# Substitutions in a minibinder against a response regulator from Actinomycetota

The surface covered by this binder lay mostly on the helices of a response regulator from Actinomycetota, taking in a strand edge and nearby loops. It was a mixed patch, with aliphatic side chains lying close to acidic ones. The target sequence may represent just one domain of the protein.

Target sequence: MKVLICDDESDIRLLYRTAFEQHGADVVVTKNGDECVQVAADDQPDMVILDLMMPIRDGFSTLAELHGRWPSTIVYIVSAFASPENFMRSRALGAKACYDKIDFLGRIPTLIESGTAA

Starting binder, a helical miniprotein of 63 residues: SDEEHLREIERLLTKFEEPIQDVLRQALKEEGDPKLILRIVRKNERMLDAFYRRNGRTPKKPQ

The predicted pose of the binder on its target:
Amino acid sequence: MKVLICDDESDIRLLYRTAFEQHGADVVVTKNGDECVQVAADDQPDMVILDLMMPIRDGFSTLAELHGRWPSTIVYIVSAFASPENFMRSRALGAKACYDKIDFLGRIPTLIESGTAA
Amino acid sequence: SDEEHLREIERLLTKFEEPIQDVLRQALKEEGDPKLILRIVRKNERMLDAFYRRNGRTPKKPQ
Repeated sequence: MKVLICDDESDIRLLYRTAFEQHGADVVVTKNGDECVQVAADDQPDMVILDLMMPIRDGFSTLAELHGRWPSTIVYIVSAFASPENFMRSRALGAKACYDKIDFLGRIPTLIESGTAA
Repeated sequence: SDEEHLREIERLLTKFEEPIQDVLRQALKEEGDPKLILRIVRKNERMLDAFYRRNGRTPKKPQ
């Protein structure tokens, strides 16, 4: 399973990468939305973990492009300060689910085990 | 010292559920920098404690 992590915080990239790799995923990390789209085009990941609050290109724009160009790629939205409005907007743009960053770290083993990668 | 940092990391790790402990230990092994890992654990401990309070749980084995 190939996982792309798009988050501008280095400790988040480290923790998420470590968790996914422990469960056998191949992981690429990026730090902004433009890099995220470029790697998605090059690597065709099964799953994208996308931060809403990145510099340069916001997560909504990135999500819309990922879903529009590669609709079979699963995109999970994570945010430290998400609101119901932002989660509803993300779901409308094609996100599979939305999490607070705190919630997501503990869910990674379950997401892989449940076979939601696909 | 690195030894003191490692002891503090192990003490703090007991506050997390086992899957999270395993992630943090693997990160420590791969990075080889106890100060960095301790800083990450302490920064994220507050966020994880808030998660438990919001979900009506306490850590399984607090220090």

Nothing here was measured: the structures were predicted, and each effect came from comparing computed interfaces. A script chose the substitutions and built each variant on the running best, initially the starting binder, which could not be placed on the target with confidence.

## L48->Y

With L48->Y, the complex was predicted to form about as readily as before. Exchanging leucine for an aromatic ring in the binder's third helix left its placement just as uncertain, so there were no reliable contacts to compare. The starting binder remained the running best.

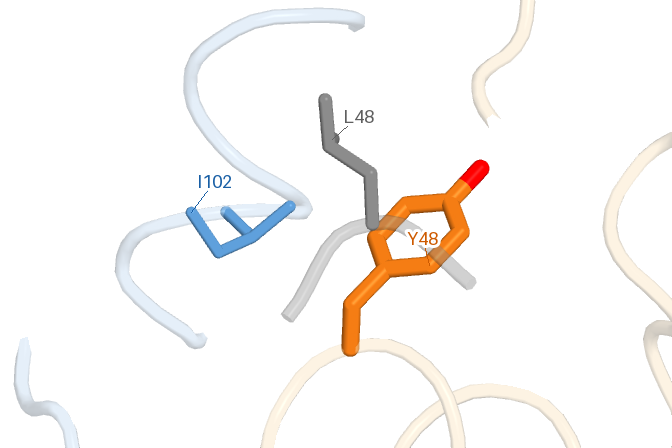
L48->Y is shown near target I102, with the old side chain in gray, the new one in orange and target residues in blue. Throughout, dashed lines are the polar contacts of just the one model drawn; the text counts only contacts that most of the models share.

## M47->R + L48->Y

For M47->R + L48->Y, the prediction was greatly enhanced binding. The binder now settled into a defined position. Its R47 formed salt bridges with target E9 and D11 and lay against target I12 and I102, while its Y48 also rested on I102.

Since tyrosine alone had made no difference, the arginine was evidently the decisive addition, though it was never tried without Y48. It probably suited this spot because its long stem could cover hydrophobic residues while its charged tip reached the carboxylates, which methionine cannot neutralize. This variant became the running best.

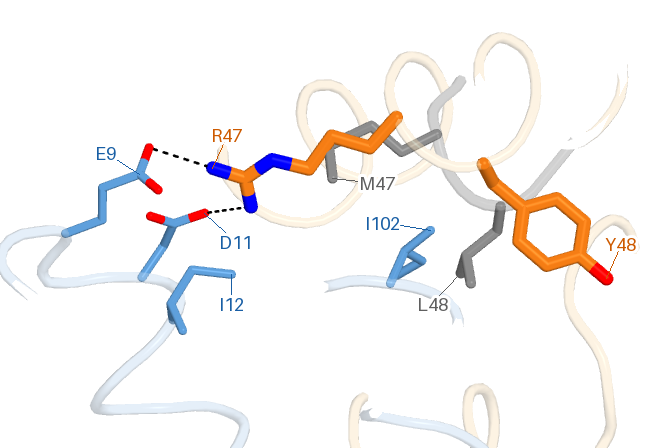
M47->R + L48->Y is shown with target E9, D11, I12 and I102.

## I20->Q + R54->S

I20->Q + R54->S presumably made a far poorer binder than the running best. In the binder's second helix, I20 had nestled against target I102, L105 and G106. Glutamine still touched I102 and L105 and hydrogen-bonded to the I102 backbone, but left G106.

Serine at binder position 54 gave up the salt bridge to target D100, and binder R47 lost hold of target D11 and I12. A polar amide may have been a poor trade on that greasy patch, but this variant could not apportion the blame. Neither substitution was kept.

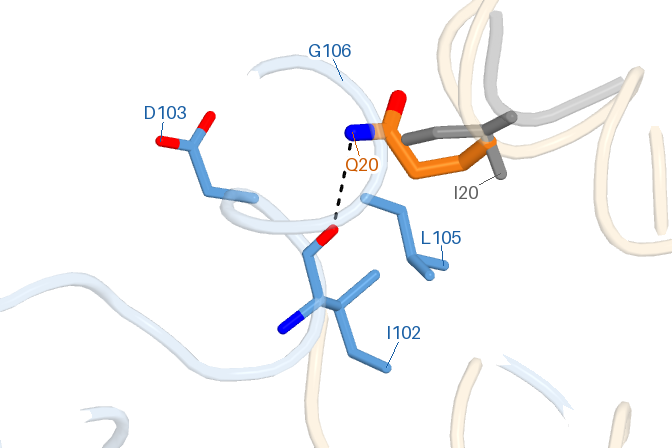
I20->Q is shown with target I102, D103, L105 and G106.

## E31->D + F51->K

E31->D + F51->K was predicted to be highly detrimental to binding. Binder E31 had leaned on target L14, and the shorter aspartate made no lasting contact. The ring of binder F51 had covered target D100, I102 and D103, whereas lysine only grazed D100.

The whole binder shifted, breaking the links from its K43 and N44 to target D11 and from its R47 to target E9. Nearby aspartates were apparently not enough to make lysine a useful replacement for the ring, although either substitution could have caused the movement. Both were discarded.

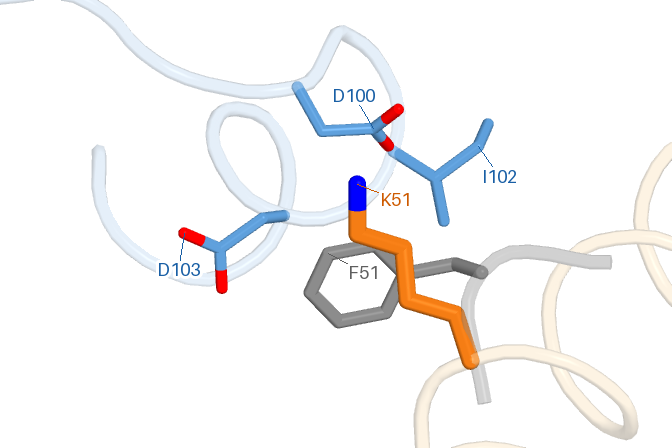
F51->K is shown with target D100, I102 and D103.

## I40->W + F51->Y

After I40->W + F51->Y, the complex was expected to form less readily. Tryptophan kept the contacts of binder I40 with target D11 and L15 and extended to I102 and L105. Tyrosine at binder position 51, however, lost I102 and only brushed D100 and D103.

Binder R47 traded its salt bridges with target E9 and D11 for one with D100 and a contact with A80, and binder N44 lost its hydrogen bond to D11. The added bulk seemed to have disturbed the polar network, and the pair was dropped.

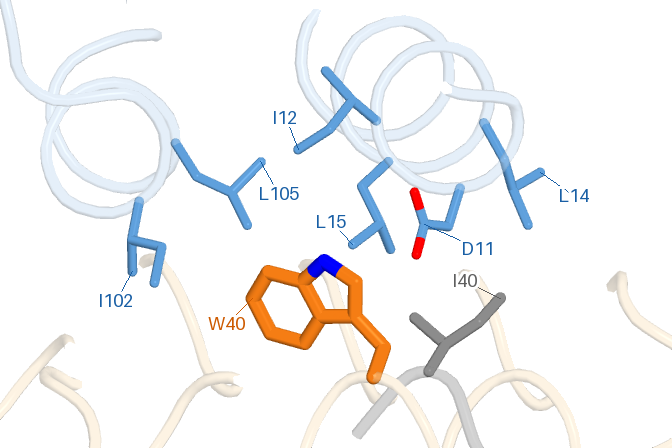
I40->W is shown with target D11, I12, L14, L15, I102 and L105.

## E31->Y + K43->P

The predicted call on E31->Y + K43->P was sharply reduced binding. The binder no longer had a dependable placement. Its E31 had touched target L14, and its K43 had paired with target E9 and D11. Proline removed that positive charge and, lacking a backbone NH, may also have distorted the third helix. The tyrosine's share was unknown, and neither change went forward.

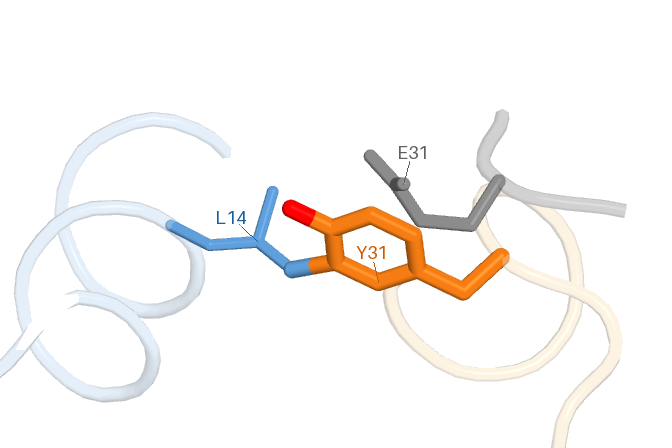
E31->Y is shown with target L14.

## Y48->T

Y48->T left the binder inferior to the running best in predicted binding. Tyrosine had rested on target I102, but threonine made no persistent contact, and the binder moved. Its A27 found target L14 and its L36 and R39 found D11, while V23 left target L105 and both I40 and K43 lost interactions with D11.

This single substitution suggested that position 48 needed more reach than a short, beta-branched side chain offered. Y48 stayed.

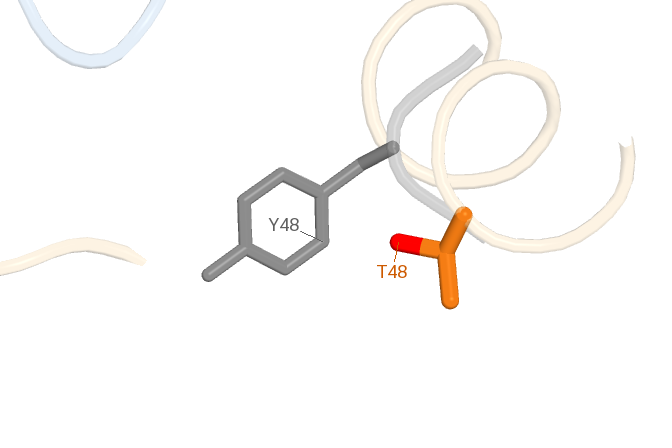
Y48->T is shown with the old binder laid onto the new pose and no target residue close enough to draw.

## R54->K

Applied alone, R54->K was predicted to be roughly neutral for binding. Lysine did not maintain the arginine's salt bridge with target D100. Binder Y52 gained a hydrogen bond to target D103, while binder I20 slipped off I102 and R47 off D11 and I12.

The D100 bridge therefore looked dispensable, at least with this compensation. That cast more suspicion on the glutamine in I20->Q + R54->S, without proving it responsible. The running best kept R54.

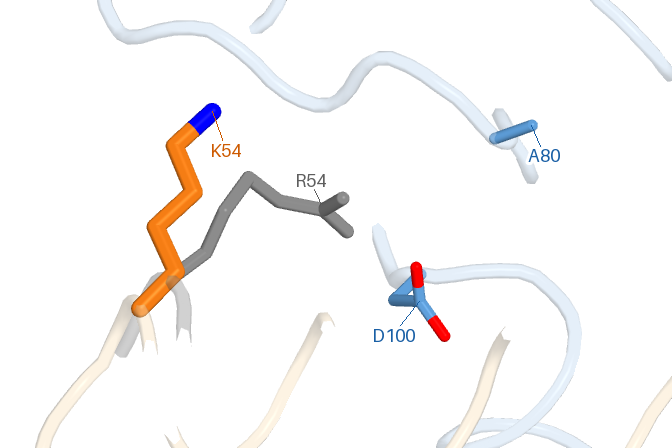
R54->K is shown with target A80 and D100.

## L24->M + K43->E

With L24->M + K43->E, the complex was predicted to form far less readily. No reliable arrangement emerged. Binder L24 had sat against target L15, and methionine was a fairly conservative replacement. Glutamate at binder position 43 reversed the charge facing target E9 and D11, making repulsion the likelier explanation, although it was not tested alone. The pair was set aside.

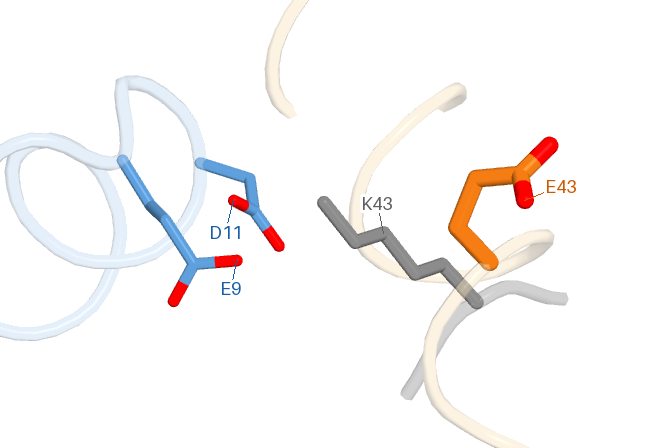
K43->E is shown with target E9 and D11, with the variant laid onto the earlier design's pose.

## S1->G + R53->L

For S1->G + R53->L, the prediction was enhanced binding. Neither the binder's N-terminal residue nor position 53 in its third helix engaged the target consistently, before or after. The contacts thus did not explain the gain, and neither substitution could be credited alone. Both entered the running best.

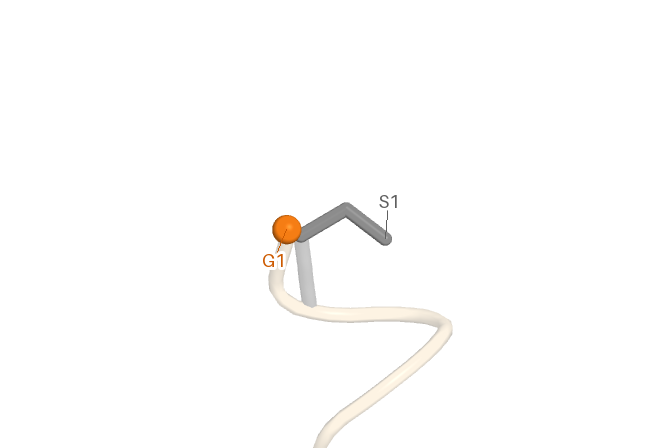
S1->G is shown with no target residue close enough to draw.

## I20->A + A27->S

I20->A + A27->S presumably made the binder much inferior to the running best. Its position on the target became uncertain. Alanine removed most of the side chain with which binder I20 had covered target I102, L105 and G106, while serine added a hydroxyl where binder A27 had skimmed target L15 and T18. Lost hydrophobic burial was a plausible cause, and both were rejected.

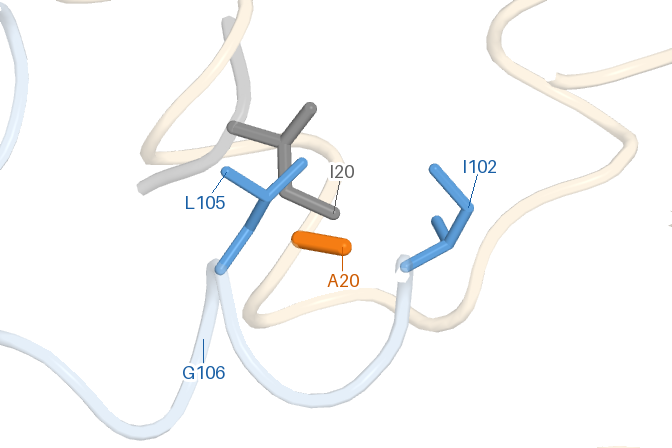
I20->A is shown with target I102, L105 and G106.

## H5->N + N55->Q

H5->N + N55->Q was predicted to be beneficial for binding. Position 5 lay in the binder's first helix and position 55 in its third, and neither the old nor the new side chains held on to the target. Any effect was presumably indirect, since the contacts offered no explanation. The pair was carried into the running best.

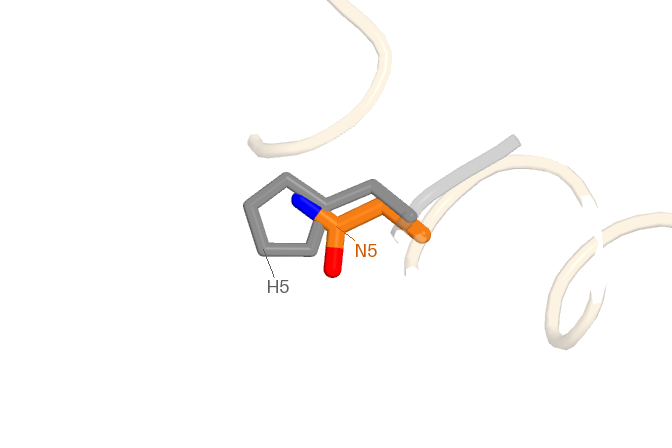
H5->N is shown with no target residue close enough to draw.

## V23->N + A27->M

With V23->N + A27->M, the complex was expected to form much less readily. The binder could no longer be positioned reliably. Its V23 had fitted among target L15, T18, A19 and L105, a largely nonpolar setting where an amide would be costly to bury. Methionine may also have crowded target L15 and T18, which binder A27 had only just reached. Neither was retained.

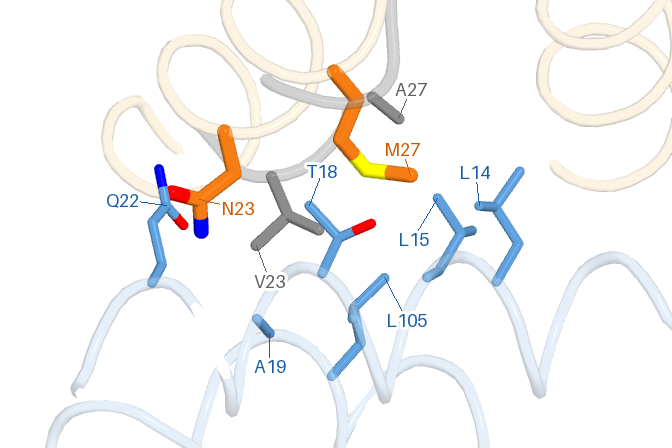
V23->N + A27->M is shown with target L14, L15, T18, A19, Q22 and L105, with the variant laid onto the earlier design's pose.

## E31->Q + N44->D

The predicted call on E31->Q + N44->D was greatly reduced binding. Here the binder lacked a well-defined placement. Its N44 had hydrogen-bonded to target D11 and touched I102. Aspartate has nearly the same shape, but it replaced a hydrogen-bond donor with a negative charge beside D11. That seemed more damaging than glutamine at binder position 31, by target L14, although the two were not separated. Both were dropped.

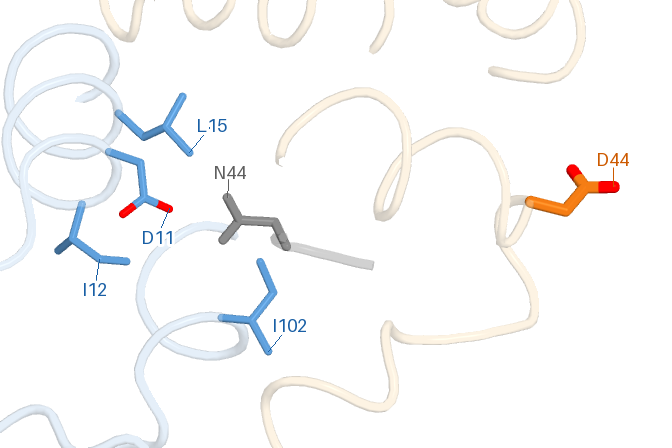
N44->D is shown with target D11, I12, L15 and I102, with the variant laid onto the earlier design's pose.

## N44->Y + F51->R

In predicted binding, N44->Y + F51->R fell far below the running best. Tyrosine exchanged the asparagine's bond with target D11 for one with the I102 backbone and spread over L15, I102 and L105. Arginine kept the phenylalanine's neighbors and added a salt bridge to target D103, and the backbone of binder D22 bonded to target Q22.

Against this, binder K43 and R47 lost interactions with target D11, binder I20 left I102, and binder E30 approached the like-charged target E21. The new contacts apparently could not make up for those changes, and the pair was discarded.

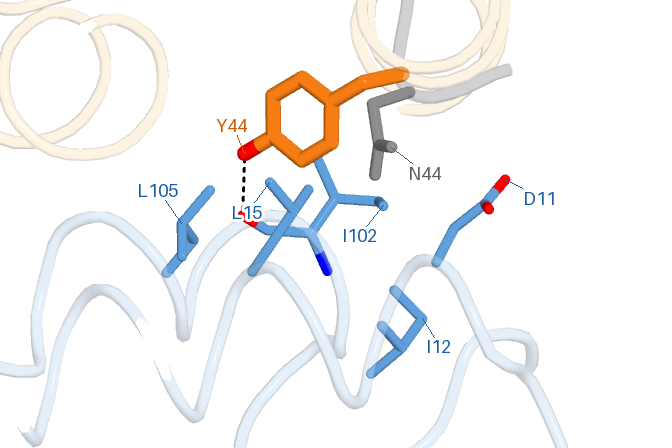
N44->Y is shown with target D11, I12, L15, I102 and L105.

## I20->T + I40->F

I20->T + I40->F was predicted to be severely detrimental to binding. No trustworthy placement remained. Threonine made binder position 20 smaller and more polar where isoleucine had met target I102, L105 and G106. Phenylalanine put a rigid ring where binder I40 had fitted against target D11 and L15. Either could have spoiled the fit, and both isoleucines stayed.

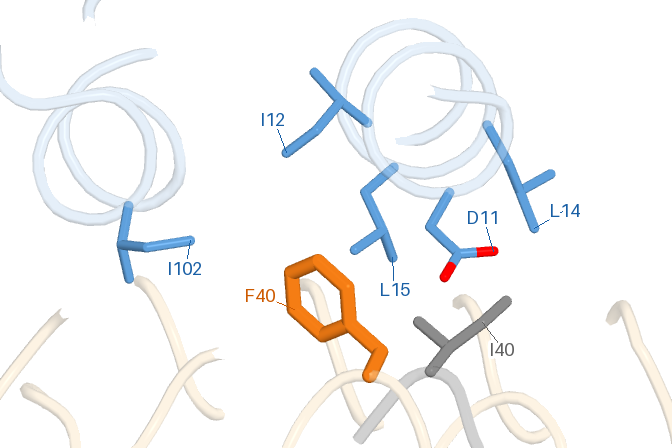
I40->F is shown with target D11, I12, L14, L15 and I102.

## Y48->M

With Y48->M, the complex was predicted to form more readily. Methionine lay against target I102 just as tyrosine had, so a change of partner did not explain the gain. Its flexible chain may have fitted that surface more closely than a ring while keeping the reach that threonine lacked. This variant became the running best.

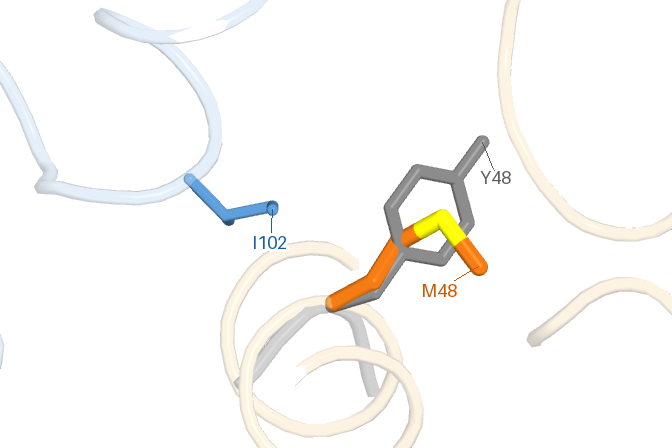
Y48->M is shown with target I102.

## The overall best design

The best design carried S1->G + H5->N + M47->R + L48->M + R53->L + N55->Q relative to the start. Its predicted binding was far better, and its interface was modelled with confidence.

Final binder sequence: GDEENLREIERLLTKFEEPIQDVLRQALKEEGDPKLILRIVRKNERRMDAFYLRQGRTPKKPQ

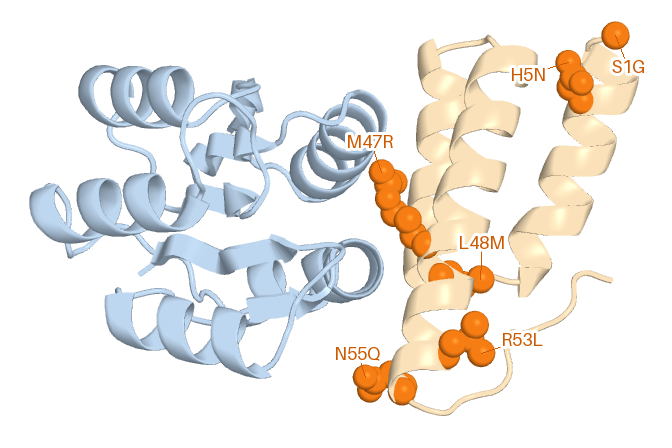
The whole final complex is shown with the target in pale blue, the binder in pale orange and the side chains that differ from the start as orange spheres.

## What this target wants from a binder

The predictions favored positive charge and a hydrogen-bond donor facing target E9 and D11, supplied by K43, R47 and N44 in the binder's third helix. Arginine at 47 had the most direct support. Further along, they favored a long, flexible hydrophobic side chain at 48 against target I102 and phenylalanine at 51 over D100, I102 and D103. The salt bridge from binder R54 to D100 appeared optional.

They also favored aliphatic side chains at binder positions 20, 23, 24 and 40, covering the patch around target L15, I102 and L105. Binder P19, Q26 and E31 lined the rim, against target G106, T18 and Q22, and L14 respectively.

The changes to avoid were acidic residues at binder positions 43 or 44, proline within the third helix, small or polar residues at 20 or 23, threonine at 48, large rings at 40 or 44, and charged or hydroxylated replacements for F51. Apart from threonine at 48, these warnings rested on paired substitutions and were less certain individually. Overall, the predictions favored snug hydrophobic cover with the network around target D11 preserved, and extra contacts did not pay when that network was disrupted.